# Designing a nanobody against a RelE/StbE toxin

A tyrosine lies on a strand near the N-terminus of the target, a RelE/StbE family mRNA interferase toxin from a type II toxin-antitoxin system of the Patescibacteria group. Beside this strand runs a helix bearing aromatic and positively charged side chains. The binder is a 123-residue nanobody.

Target: MRLYFTSHFRRVFKQRCRKNQKLKIKIDRQIDLFQNNISHQSLRVHKLKGERINESAFWIEGNLRIVFVKDKQDLILTDIITHDEY

Starting nanobody: QVKLEESGGGSVQAGGSLRLSCAASGHTENIYFRGWFRQVPGKEREGVARIFIDIDIAWYADSVRDRFTISQDNAKNTVYLQMNSLKLEDTAIYYCTLVYEDKDPTDESNLVWGQGTQVTVSS

In silico complex, binder last:
Amino acid sequence: MRLYFTSHFRRVFKQRCRKNQKLKIKIDRQIDLFQNNISHQSLRVHKLKGERINESAFWIEGNLRIVFVKDKQDLILTDIITHDEY
Amino acid sequence: QVKLEESGGGSVQAGGSLRLSCAASGHTENIYFRGWFRQVPGKEREGVARIFIDIDIAWYADSVRDRFTISQDNAKNTVYLQMNSLKLEDTAIYYCTLVYEDKDPTDESNLVWGQGTQVTVSS
Repeated sequence: MRLYFTSHFRRVFKQRCRKNQKLKIKIDRQIDLFQNNISHQSLRVHKLKGERINESAFWIEGNLRIVFVKDKQDLILTDIITHDEY
Repeated sequence: QVKLEESGGGSVQAGGSLRLSCAASGHTENIYFRGWFRQVPGKEREGVARIFIDIDIAWYADSVRDRFTISQDNAKNTVYLQMNSLKLEDTAIYYCTLVYEDKDPTDESNLVWGQGTQVTVSS
């Protein structure tokens, strides 16, 4: 599976990690775990509901999650959201 | 126009290491990722590794994960591939690639390709 990032994801990633190296390190680790084993239980992978039913999310820390879509052999990270933004 | 120049290929015994380099010149603005593909003669090209410029996150094919490391020096417009614990099956032509931010990166016709450098692993 190949990994890609939307422009929106890249902007939110830089904004959320600005002056927050601990968060960047955690996101880096969770993305690496996701690439190696998408089904790992600690990621808590699940589909989103409603308008976003074609999107899924995995857990970072606290209430933060990364939104992604799977397109054939590609994993596309689209957003970083809080649980309240579902 | 952008020009990609690979270096560092060659012959090595199994278990050995090589480091590939690729310098980009010309139009080097707004690059989305740099990466490496490889091709065994008679087979399709396959992605090996890529590194995303503005977020500095890497992706690896399963076959090379934990043995290969991609890195970049954006000031030099250069991407590197450190290849450790080389196996016979790593023998291939290795191609440096990049794609610009305004192109669909899942469409391989949008990749820019170097000329390739041969890596040969022998027992």

Both chains are numbered sequentially, without an antibody numbering scheme. All structures and binding effects here are model predictions, and experiments might show something different.

The tyrosine is target Y4, and the nanobody surrounds it with F33 from CDR1, R50 and F52 from CDR2, and P105 and T106 from CDR3. Each round makes replacements in the running best, initially the starting nanobody, and is judged against it.

## The loops around target Y4

Round 1 tries V99A in CDR3, and computed binding goes down. V99 has no stable contact with the target, yet the alanine variant cannot be placed with confidence. The contacts offer no explanation, though valine may support the loop from within.

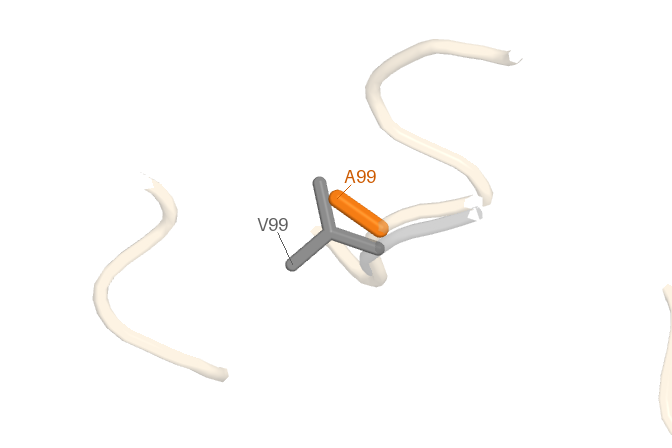
V99A, with no target residue near enough to draw; close-ups show old side chains in gray, new ones in orange and target residues in blue. These views use one predicted model apiece and draw its polar contacts as dashes; a bond that most other predictions lack is treated as absent in the text.

In round 2, R50T/P105D gives a far poorer predicted binder, with no reliable binding arrangement. Both original residues lie against target Y4, and R50 also touches target R2 despite their like charges. A shorter side chain at 50 and a carboxylate at 105 could each cover the ring less well, but their effects cannot be separated.

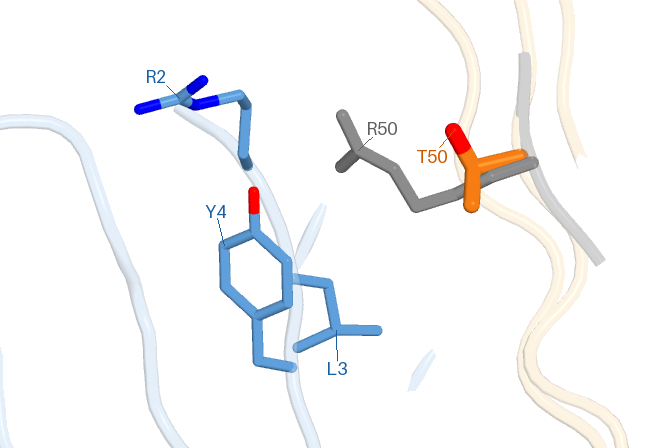
R50T, overlaid on the earlier design's pose, with target R2, L3 and Y4.

Round 3 makes F52M in CDR2, which is predicted to destabilize the complex greatly. F52 rests against target Y4 and F5, whereas the methionine variant has no dependable placement. Methionine is also hydrophobic, so the result suggests that these aromatic neighbours favor a flat, rigid ring over a flexible chain.

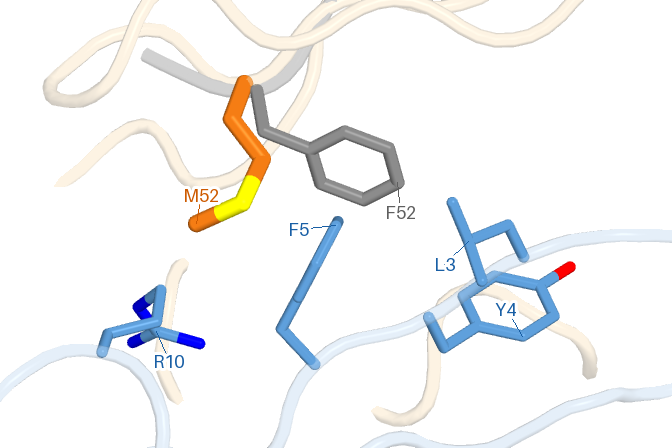
F52M, overlaid on the earlier design's pose, with target L3, Y4, F5 and R10.

With A58V in round 4, computed binding is essentially unchanged. Alanine and valine at this CDR2 position both only graze target Q35, so the extra bulk seems to find little to do. The running best keeps alanine.

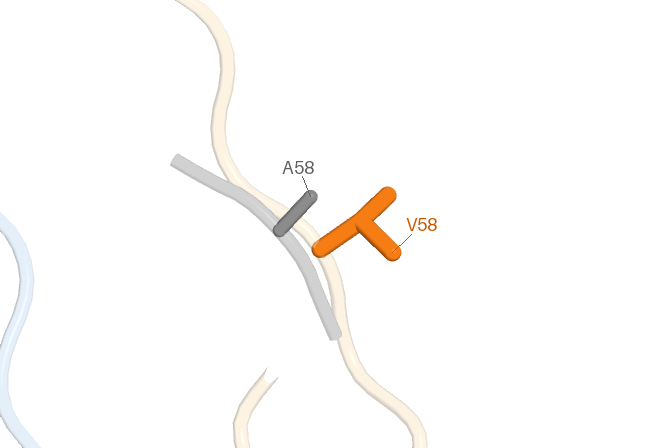
A58V, with no target residue close enough to appear.

Round 5 introduces T106W, and the variant is a poorer predicted binder. Threonine fits against target Y4, but with tryptophan the docking becomes uncertain. The large indole may be too bulky for this side of the ring.

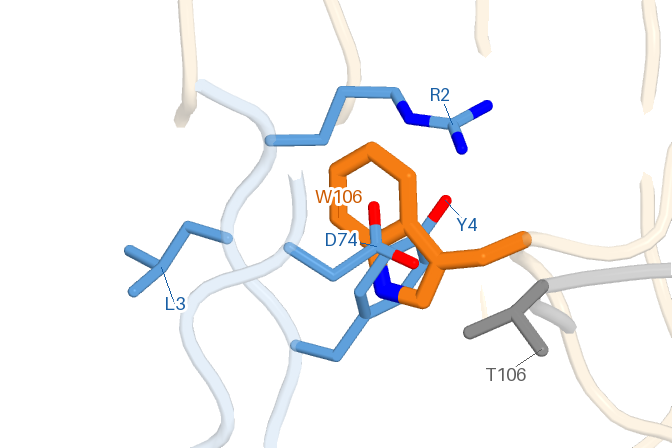
T106W, overlaid on the earlier design's pose, with target R2, L3, Y4 and D74.

## CDR1 and the strand's backbone

Computed binding falls sharply with Y32L in round 6. Y32 hydrogen-bonds to the backbone of target F5 and leans on target R10. Leucine's side chain cannot form that bond, and the variant has no trustworthy placement. In this setting, the tyrosine may help position CDR1.

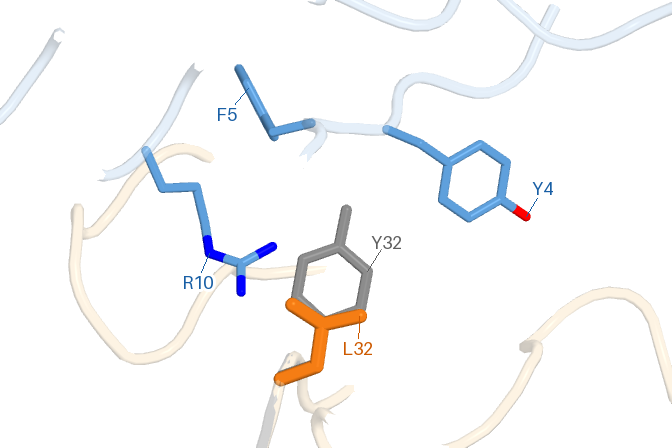
Y32L, overlaid on the earlier design's pose, with target Y4, F5 and R10.

Round 7 tests Y32E/F33E, which is predicted to destabilize the complex severely. The rings that met target Y4, F5 and R10 are gone, and no convincing arrangement emerges. Glutamate might seem a match for an arginine, but burying carboxylates against aromatic residues is costly. Either replacement, or both, could be responsible.

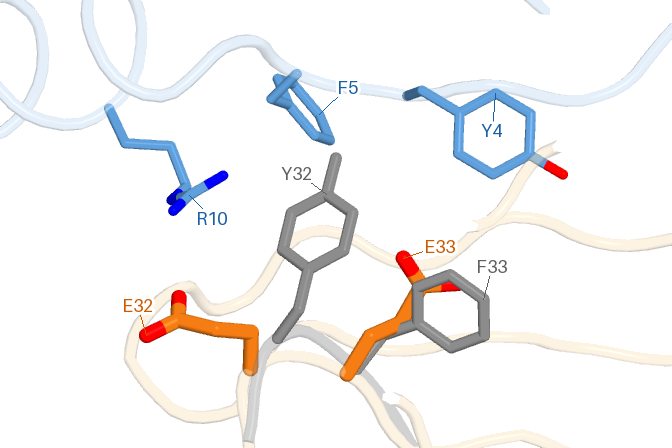
Y32E/F33E, overlaid on the earlier design's pose, with target Y4, F5 and R10.

Round 8 brings R34M in CDR1, and computed binding goes up. Neither side chain touches the target consistently. Elsewhere, nanobody R50 moves out of contact with target R2, so the gain may be indirect, through relief of repulsion between the arginines. M34 joins the running best.

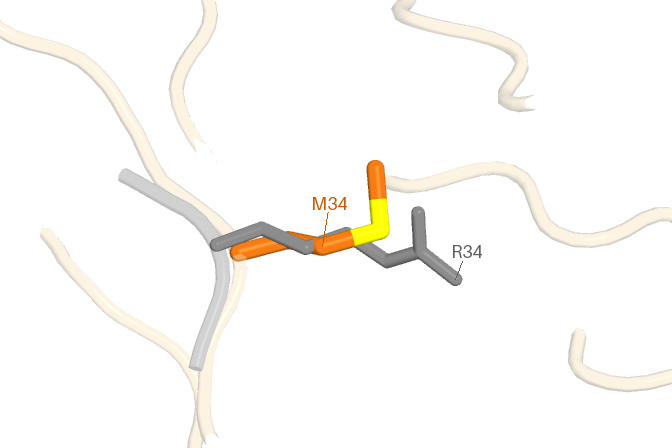
R34M, with no target residue within drawing range.

Y32L/T106N, in round 9, makes a poorer predicted binder. L32 still touches target R10 but lacks the hydrogen bond to the F5 backbone. N106 stays against target Y4 and adds hydrogen bonds to it and to target R2 and D74. These new bonds do not make the pair a gain. The drop is milder than in round 6, but M34 is now present too, so asparagine cannot be credited with the difference.

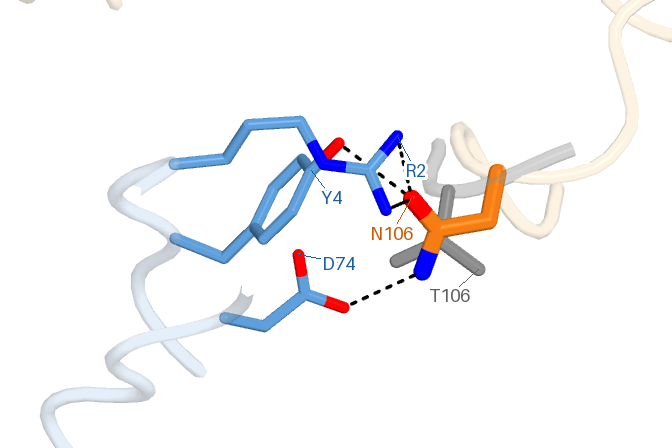
T106N, with target R2, Y4 and D74.

## The helix face and the flanking loops

Round 10 trims CDR2 with I55A, and computed binding drops steeply. I55 nestles among target F5, R10 and F13, where strand meets helix. The alanine variant cannot be docked reliably, probably because a methyl group leaves this largely hydrophobic space unfilled.

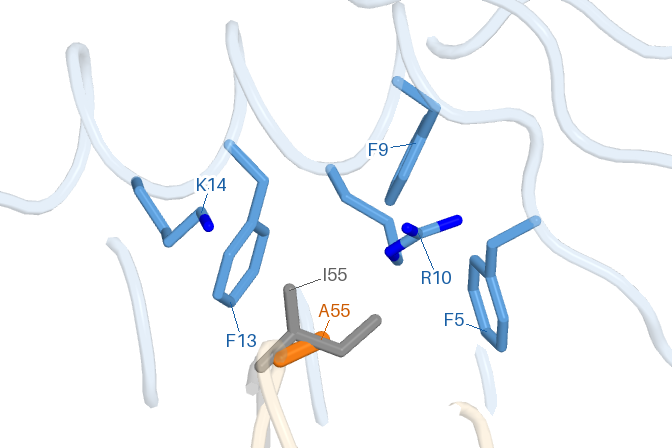
I55A, overlaid on the earlier design's pose, with target F5, F9, R10, F13 and K14.

In round 11, D104P in CDR3 yields a far better predicted binder and becomes the running best. Neither residue makes a lasting contact with the target, so the contacts do not explain the gain. Proline restricts the backbone, but whether that matters here is unclear.

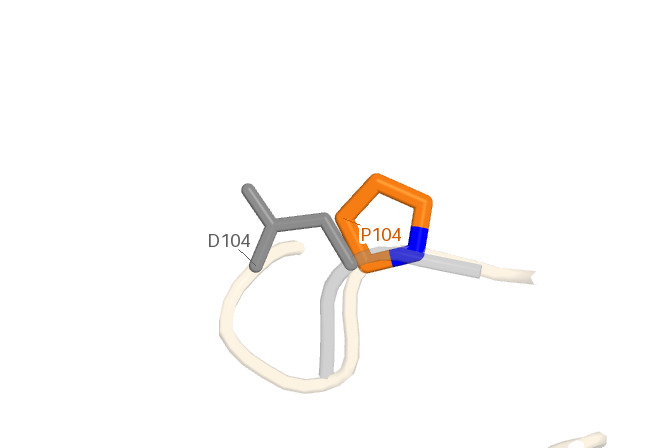
D104P, with no target residue near enough to show.

Round 12 combines Y32K/F33Y, and the pair is predicted to destabilize the complex markedly. K32 gives up the hydrogen bond to target F5 and puts a positive charge near target R10. F33 only brushes target Y4 at this stage, and Y33 makes no consistent contact. Nanobody D56 also loses a backbone hydrogen bond to target K24. Charge repulsion is a plausible contributor, though it is not isolated.

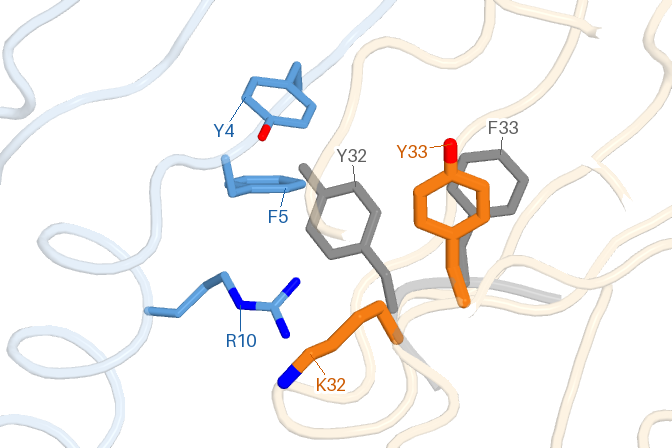
Y32K/F33Y, with target Y4, F5 and R10.

Round 13 pairs Y32V/P105I, which is predicted to stabilize the complex. V32 loses the bond to target F5 and hardly reaches target R10, while I105 takes over proline's contact with target Y4. Nanobody F33 and R50 now settle against Y4, and R50 hydrogen-bonds to the backbone of target L3. Meanwhile, nanobody D56 loses its bond to target K24, and framework residue R65 its packing against target N36.

Closer packing around target Y4 may outweigh these losses, although neither replacement can take the credit alone. Both enter the running best, showing that Y32 is dispensable in at least one combination.

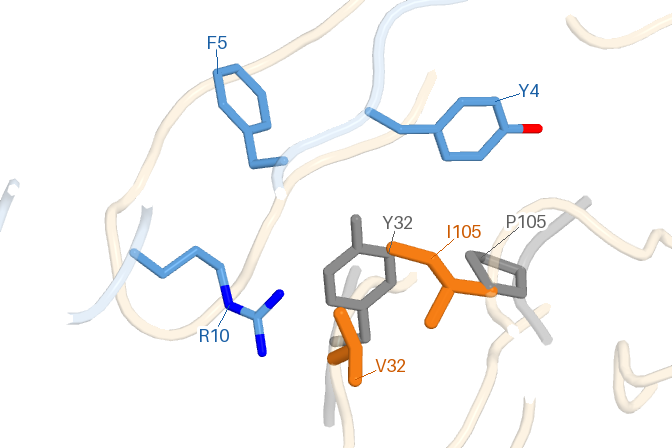
Y32V/P105I, with target Y4, F5 and R10.

Round 14 restores aspartate with P104D, and computed binding holds about level. Position 104 still has no stable target contact, while nanobody R65 regains its contact with target N36. The running best keeps proline, but its large advantage in round 11 does not recur, perhaps because the neighbour at 105 has changed.

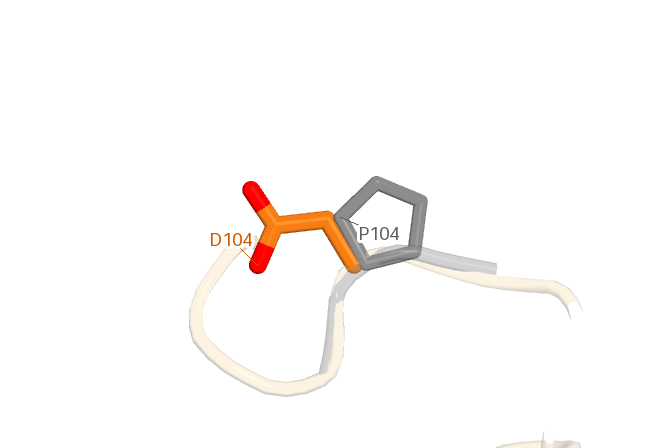
P104D, with no target residue close enough to draw.

E101A in round 15 gives neither a better nor a poorer predicted binder. CDR3 residue E101 forms a salt bridge with target R10, which alanine cannot replace. The bridge may barely repay the cost of shedding water, or nanobody D54 may already satisfy that arginine. E101 stays.

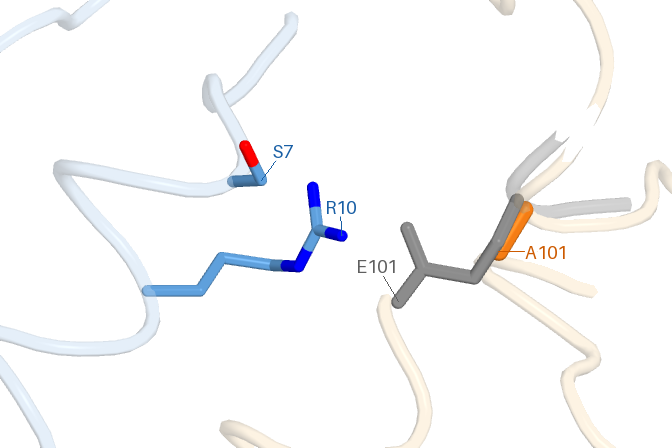
E101A, with target S7 and R10.

Round 16 makes I57A in CDR2, and computed binding goes down a long way. I57 lies against target F5, F13 and I31, and with alanine the nanobody has no well-defined placement. As at position 55, a sizeable hydrophobic side chain appears necessary to cover this patch. Isoleucine is retained.

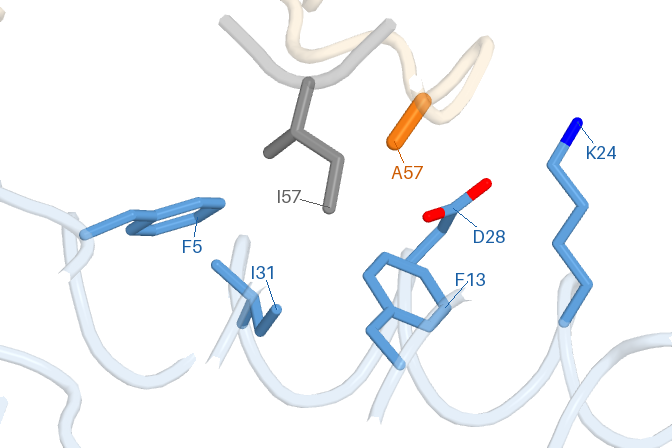
I57A, overlaid on the earlier design's pose, with target F5, F13, K24, D28 and I31.

## The whole interface

The best design overall comes from round 13 and carries Y32V/R34M/D104P/P105I. It is a far better predicted binder than the starting nanobody, and its interface is modelled with confidence.

Final nanobody: QVKLEESGGGSVQAGGSLRLSCAASGHTENIVFMGWFRQVPGKEREGVARIFIDIDIAWYADSVRDRFTISQDNAKNTVYLQMNSLKLEDTAIYYCTLVYEDKPITDESNLVWGQGTQVTVSS

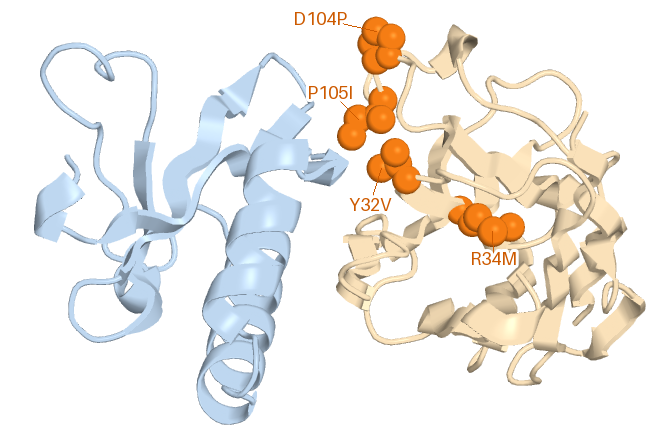
The final complex, with the target in pale blue, the nanobody in pale orange and side chains that differ from the start as orange spheres.

The predictions favor a hydrophobic centre supplied by CDR2: an aromatic ring at 52 against target Y4 and F5, and bulky aliphatic side chains at 55 and 57 over target F5, F13 and I31. Nanobody F33, R50, I105 and T106 complete the enclosure of target Y4. Valine at 32 is favored in combination with isoleucine at 105. Away from direct contact, the predictions favor valine at 99 and methionine at 34, while the benefit of proline at 104 depends on context.

Around this centre, nanobody D54 pairs with target R10 and K14, and E108 with target R2. Nanobody W59 hydrogen-bonds to the backbone of target M1, and A58, Y60 and R65 bond to target Q35. The worth of these bonds is untested, and E101 shows that a salt bridge can contribute little to computed binding.

The predictions argue against shrinking the CDR2 isoleucines, giving up the ring at 52 or placing tryptophan at 106. More tentatively, since the evidence comes from paired replacements, they disfavor carboxylates against target Y4 and a positive charge beside target R10.